A phenylalanine sits on a helix of Factor B, subunit s of the mitochondrial ATP synthase F0 complex from Polyphaga beetles, with its ring against the CDR2 loop of a nanobody. Factor B is our target, and the 126-residue nanobody is our binder. The structures and binding effects described here are computed estimates, and confirming them would take experiments.

Target sequence: MLLTRLSHLQRPLIPHTRTLFHWLNIVFNRVDDERRKQVGPDRSCAEWLLRNGAHVKWEHCNEFLTDYNKLPSDRIRLHIVEVNASEASIMHYGFDHFVGCEHIRKIIFHKCYYLENEALKGLSVLKNSLLYLQITECLNITEPGLSHLNALNNLKELILADLPYVKEREKIVDKLQHGLPHCTIQFH

Starting nanobody: QVQLVESGGGLVQPGGSLRLSCAASGFSSSTWRKLRLGWFRQAPGQGLEAVAAIMVNSGVAYYADSVKGRFTISRDNSKNTLYLQMNSLRAEDTAVYYCAADNRIGLWDDEDSAYWGQGTLVTVSS

Folding the sequences together gives this model.
């Protein structure tokens, strides 16, 4: 499903227009290795999250940073503790940014329409710190994606809701509960 | 009735400058802020090439290597308008330039969420 509606009078038929925007989304999600070396993993991750519409909370700060243009000096080393990615344009291609972020305790994925099952596999790099995960109204998530969450051994709370392509809710919750016996799992 | 309309194309000598505009209508201000906007071009006999893109919310931009340092993408949120300032133009910049917007609302099994303008011709020639 790569075709787009095109005006047939004055422009070429562009059979891969969705692929072009998908490619640009990948570009905005890709790790810049030189920048990451310069500023460290937490700052590189925060830049990725904010440029794609997500919000971050720094350790020892009470408020979310919501505006990319209000990032502090890149000489200041801060640690991300919470991520609110509601309506963010993040993709699994960007999840390598989480490598080296050792303090992220909470992530909210709400209305993350570019998020696919592969992204949930990528969360395993956060298994040592992640305590709370919410996945709500993420329309491209299915049971195989959710099954990857069993790798998050320290997870204490999992909130699932409005996942229309998850058909066997009780079955996937039972499977997750077996793999995460100490996690409170809610599927609304 | 989302509509993207490009303007500002024309004939210019090498080394010259042009500024392209893309006026968007049919978007609410909240939808506008969620958009990914870009300029694409197609030279005669060539495929479509991404030139520059911008995340409207953050203002963070991408540029193709062939235009870095010469072209600047920007937007005016109060006018729902995307711009491309093209400086130091070269013959190889000759192309039809298209404005495009990607709406993040599409489903995988549904139609393409991208909107395209009709294009504006830029000719760089002596």

Numbering runs sequentially along each chain, without an antibody scheme, which makes that phenylalanine target F28. Each variant is built on and compared with the best design so far, called the reference. At first, that is the starting nanobody.

The first edit is L107M in CDR3, where the leucine rests against target L139. It is predicted to be tolerated, and the reference stays. The methionine only grazes target Y113, which suggests that the L139 contact contributes little.

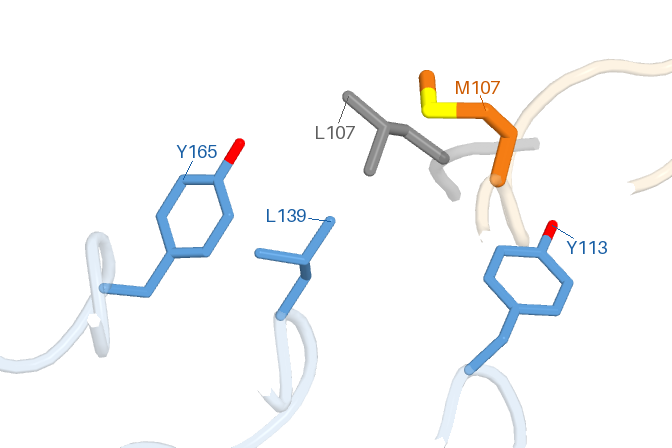
L107M near target Y113, L139 and Y165, with the old side chain in gray, the new one in orange and target residues in blue. Here and below, any dashes link polar atoms that lie close in one sampled model; the description keeps to bonds found in a majority of the models.

Next come A53L and R104I together. A53 in CDR2 lies against target L24 and F28, while R104 in CDR3 hydrogen-bonds to target S89 and touches Y114. The pair is expected to reduce affinity and is dropped. The variant cannot be placed reliably on the target, so crowding at 53 and a lost hydrogen bond at 104 remain guesses.

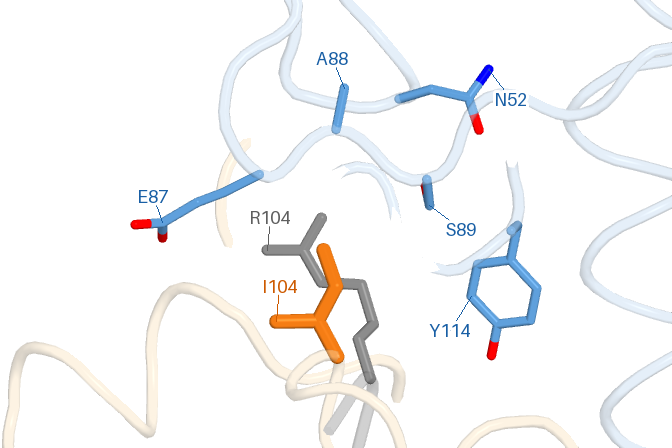
R104I with target N52, E87, S89 and Y114.

W108Q replaces a CDR3 tryptophan whose backbone hydrogen-bonds to target R18. Predicted affinity is essentially unchanged, and the tryptophan stays. The glutamine just brushes R18, and binder W116 no longer leans on target R11. Neither lost contact seems essential here.

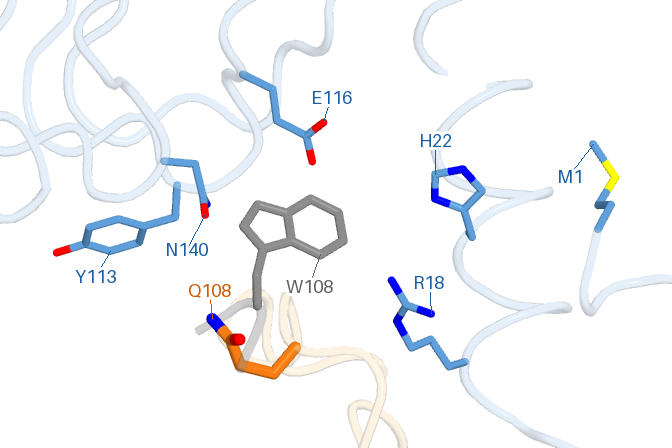
W108Q with target R18, H22, Y113 and E116.

M55L changes a CDR2 methionine that lies against target F28. This edit is expected to enhance affinity greatly, and the variant becomes the reference. Leucine keeps F28 and also reaches target R51. Binder V60 now meets F28 as well, though binder A50 loses target W23. A branched, less flexible side chain probably fits more snugly between the ring and the arginine's hydrocarbon stem.

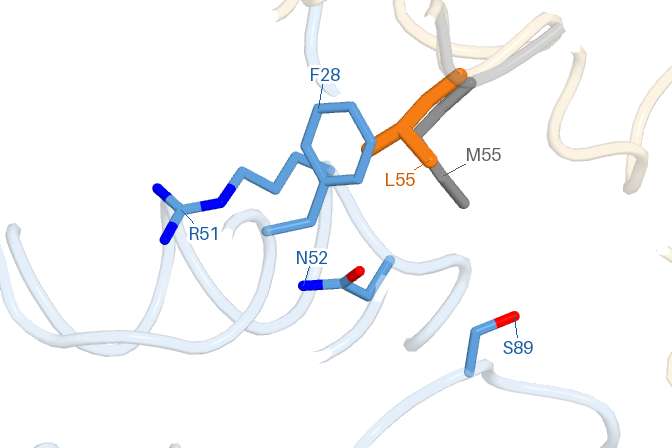
M55L among target F28, R51, N52 and S89.

In CDR1, G38R puts an arginine where glycine makes only glancing contact with target F21. The prediction is that this is severely damaging, so G38 remains. No dependable binding geometry emerges. A long, charged side chain may simply have nowhere to go beside this nonpolar surface.

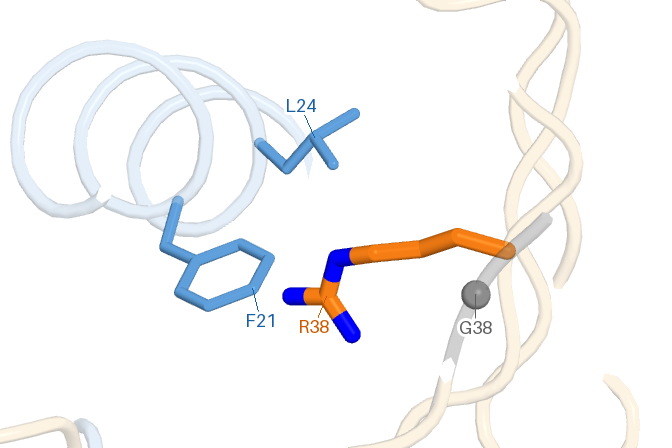
G38R beside target F21 and L24.

Another variant combines R36K and A53I. R36 in CDR1 hydrogen-bonds to target N25, N52 and S89, and A53 touches target L24 and F28. Together the edits are expected to reduce affinity sharply, and neither is kept. Lysine still touches N25 but hydrogen-bonds only to S89, while isoleucine keeps alanine's partners. The nanobody shifts, losing contacts that include the bond from its S58 backbone to target N69. Added bulk at 53, altered bonding at 36 or both could be responsible.

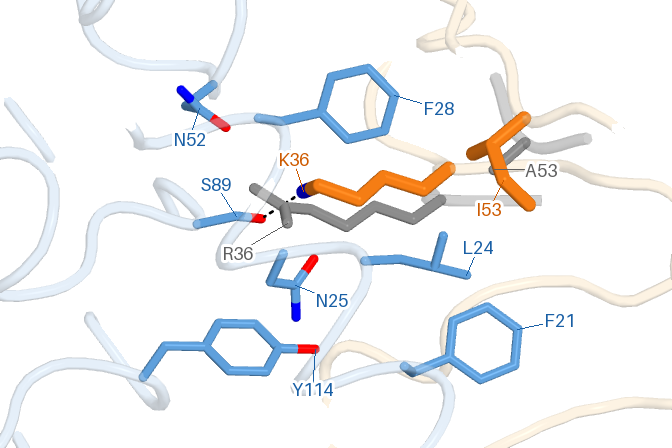
R36K and A53I with target L24, N25, F28, N52 and S89.

L55F swaps the leucine against target F28 and R51 for an aromatic ring. It is predicted to be highly damaging, and leucine stays. The phenylalanine contacts target R51 and Y68 but leaves F28, as does binder V60 in the shifted complex. The ring is probably too large for the space that leucine fills.

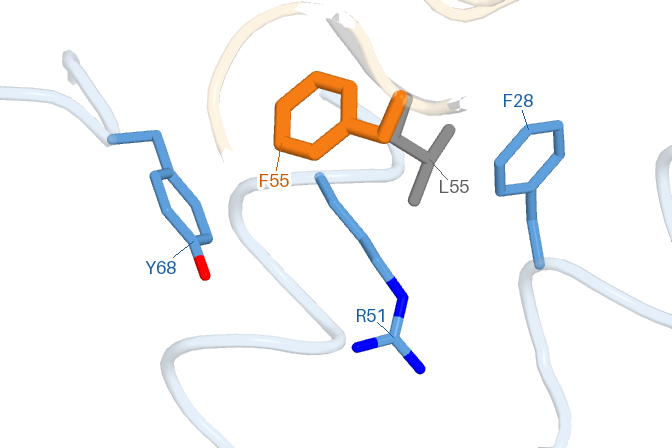
L55F with target F28, R51 and Y68, the old binder overlaid on the new pose.

V60D brings a negative charge to CDR2, where valine touches target F28, R51 and Y68. The change is predicted to be tolerated, leaving the reference as it is. Aspartate only skims F28 and R51. As the nanobody moves, its K34 trades a salt bridge with target E87 for hydrogen bonds to the target backbone at G53 and S86, and some framework packing is lost. The gains and losses may roughly cancel.

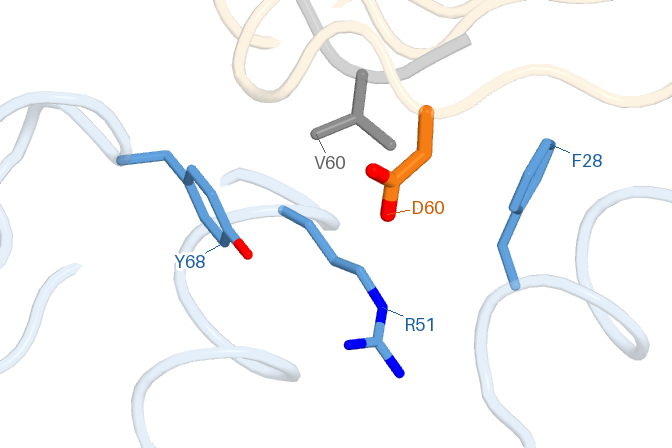
V60D with target F28, R51 and Y68.

L107I alters a leucine that has no consistent target partner in the current reference. Affinity is expected to stay about level, so the edit is not carried forward. Isoleucine touches target Y114 and hydrogen-bonds through its backbone to target R18, but these new contacts bring no evident benefit.

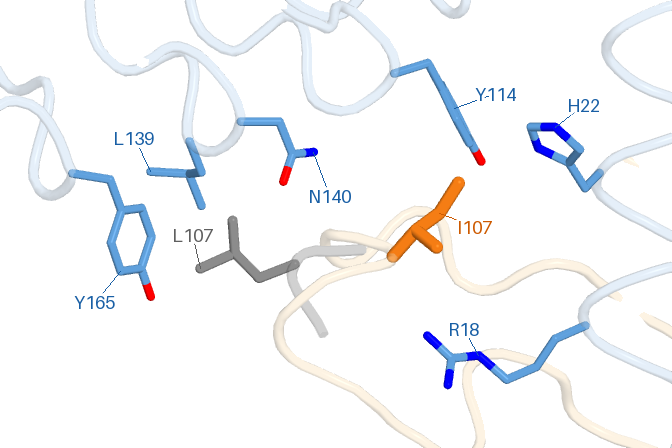
L107I near target R18, H22, Y114 and L139.

V60M arrives with E111K. The valine contacts target F28, R51 and Y68, whereas E111 in CDR3 has no regular partner. This combination is predicted to be damaging and is set aside. Methionine keeps F28 and R51 but loses Y68, and the lysine finds no partner either. The pose shifts, breaking the salt bridge between binder K34 and target E87. The longer side chain at 60 is a plausible cause, although the charge reversal could also matter.

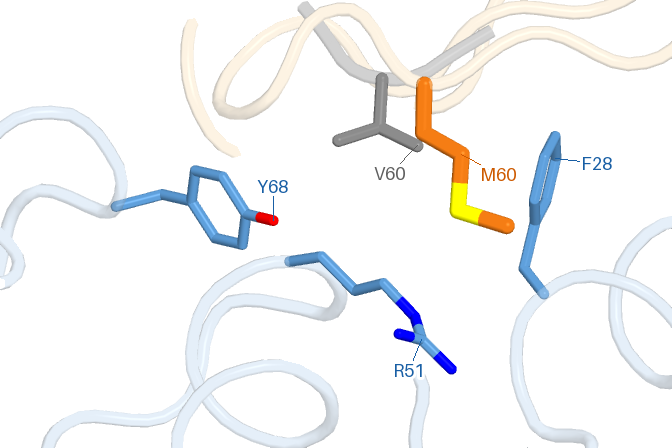
V60M beside target F28, R51 and Y68.

A61T and A114E replace a CDR2 alanine that grazes target F28 and a CDR3 alanine that rests on target F21. The pair is predicted to be advantageous, and both edits enter the reference. Threonine still only grazes F28, while glutamate keeps F21 and adds target R18. In the adjusted pose, the backbone of binder N57 bonds to target N69, and binder R104 bonds to the backbone of target R51. An acid near R18 may help, but no salt bridge is modelled and neither edit is tested alone.

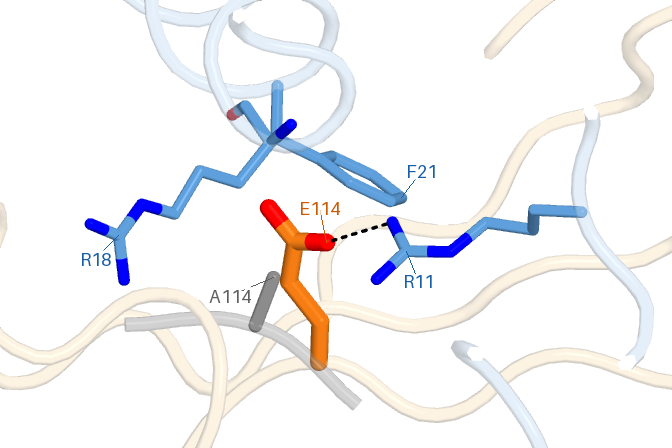
A114E with target R11, R18 and F21.

The next variant carries L55K, at the leucine against target F28 and R51, and D110G, at a CDR3 aspartate that brushes target R18. It is expected to reduce affinity substantially, and the reference stands. Lysine retains F28 and hydrogen-bonds to target N52 and S89, while glycine makes no lasting contact. The nanobody shifts, and both position 55 and binder R104 lose their hold on R51. The new bonds may not repay the cost of partly burying a charge, and glycine could also loosen CDR3.

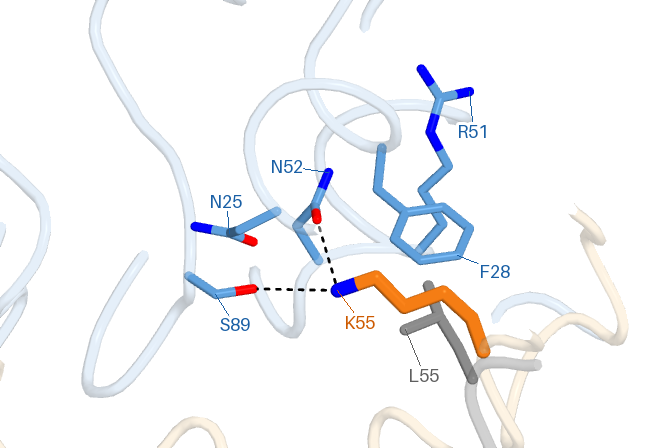
L55K among target N25, F28, R51, N52 and S89.

V60Y places a tyrosine where valine meets target F28, R51 and Y68. The edit is predicted to be damaging and is not kept. Tyrosine holds F28 and R51 but loses Y68, and binder E114 slips away from target R18. The ring likely needs enough room to push the nanobody out of position.

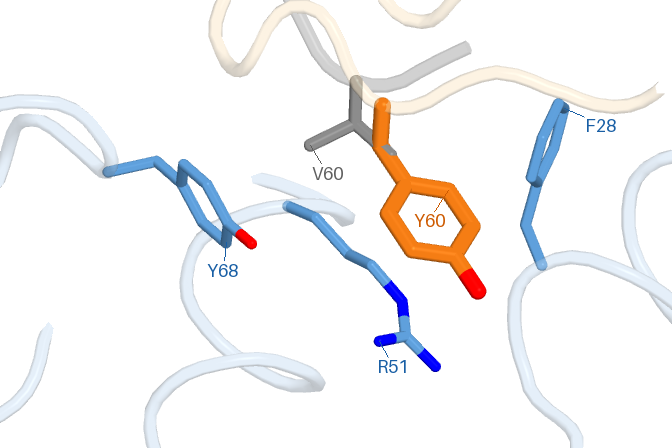
V60Y with target F28, R51 and Y68.

Y115F removes the hydroxyl from a CDR3 tyrosine with no stable target contact. Its predicted effect is neutral, so the reference is unchanged. Phenylalanine does not engage the target either, which fits a position outside the interface.

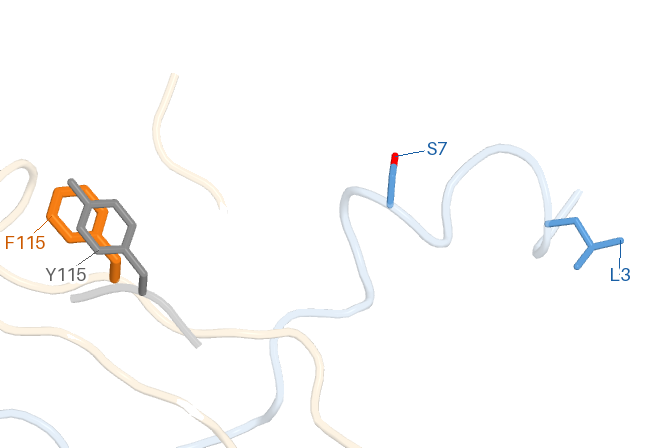
Y115F with target L3 and S7.

V60F and Y62I are both in CDR2. V60 touches target F28, R51 and Y68, and Y62 spreads across target W23, L24, V27 and F28. The variant is predicted to be strongly damaging, and both edits are discarded. Position 60 loses Y68, position 62 loses W23, and the shifted nanobody gives up the bond from its R104 to the R51 backbone. Extra bulk at 60 and reduced coverage of the helix at 62 may both contribute.

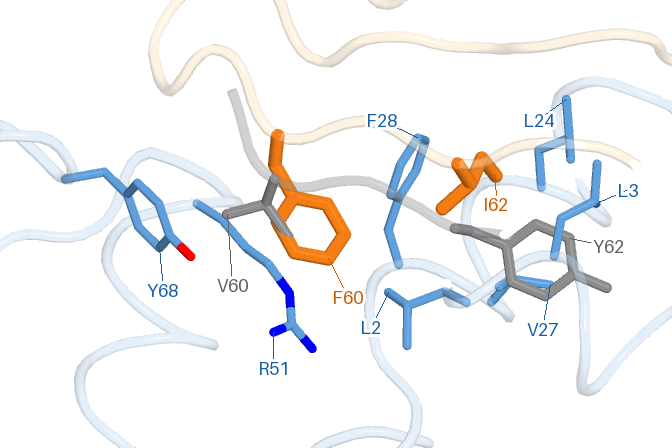
V60F and Y62I with target L24, V27, F28, R51 and Y68.

V60S substitutes serine for the valine against target F28, R51 and Y68. It is expected to enhance affinity and joins the reference. Serine itself touches only F28, but nearby binder N57 gains hydrogen bonds to the target backbone at L50 and R51. A small side chain probably lets CDR2 settle closer. That reading fits the predicted tolerance of compact aspartate and the poorer showing of variants with methionine, tyrosine or phenylalanine here.

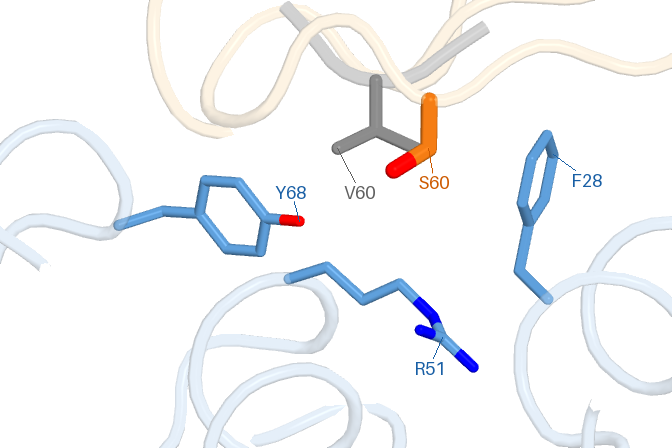
V60S beside target F28, R51 and Y68.

K34R and R36A change CDR1, where K34 now only skims target E87, and R36 hydrogen-bonds to target N25 and leans on F28. These edits are predicted to be advantageous together, and both are kept. R34 bonds to the E87 backbone, and A36 touches target F21. The pose shifts, with binder R104 gaining hydrogen bonds to target N25, N52 and S89. Trimming residue 36 may open this polar patch to R104, though its effect cannot be separated from that of K34R.

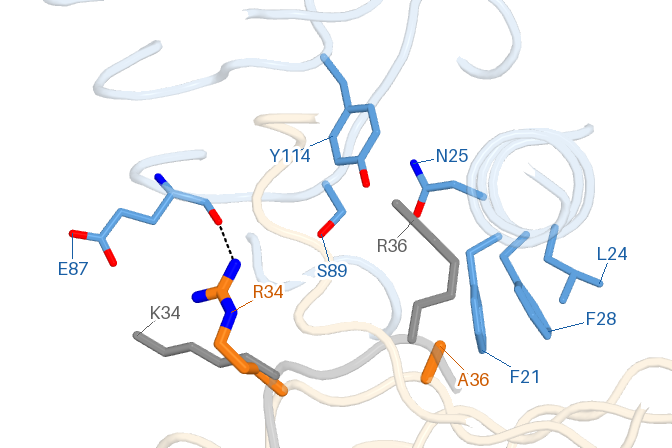
K34R and R36A with target F21, N25, F28, E87 and S89.

That variant is the best design overall, carrying K34R, R36A, M55L, V60S, A61T and A114E. Its interface is modelled with confidence, and the combined edits are expected to enhance affinity greatly over the start.

Final nanobody: QVQLVESGGGLVQPGGSLRLSCAASGFSSSTWRRLALGWFRQAPGQGLEAVAAILVNSGSTYYADSVKGRFTISRDNSKNTLYLQMNSLRAEDTAVYYCAADNRIGLWDDEDSEYWGQGTLVTVSS

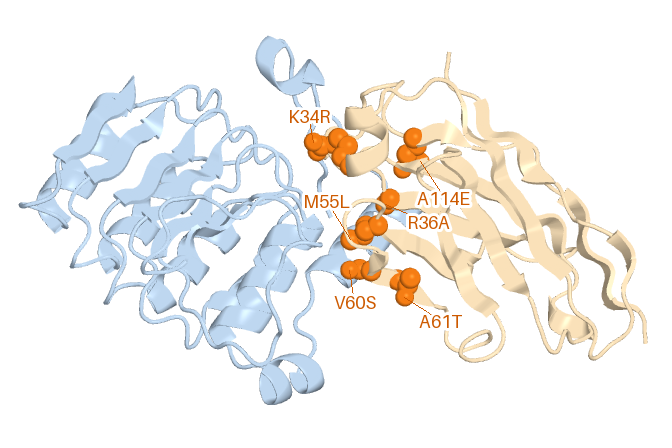
The whole final complex, with the target in pale blue, the binder in pale orange and side chains that differ from the start as orange spheres.

The predictions favor a binder that closely covers the target's nonpolar helical face, from L20 and F21 through L24 to F28. The clearest preference is for a medium, branched hydrophobe at binder position 55, with leucine touching target F28 and R51. Around it, the best design has a small A53, a small S60 and an aromatic Y62, while its framework residues F40 and L48 cover the L20 end.

At the polar rim, the favored arrangement lets binder N57 bond to the target backbone and binder R104 reach target N25, N52 and S89, alongside arginine at 34 and alanine at 36. Binder residues 107 to 110 meet the target's N-terminal stretch in the final model, although edits at 107 and 108 make little predicted difference in earlier references.

The predictions argue against aromatic rings at binder positions 55 and 60 and against arginine at 38. Less certainly, since the evidence comes from paired edits, they also discourage a charge at 55, bulk at 53, and giving up Y62 or R104.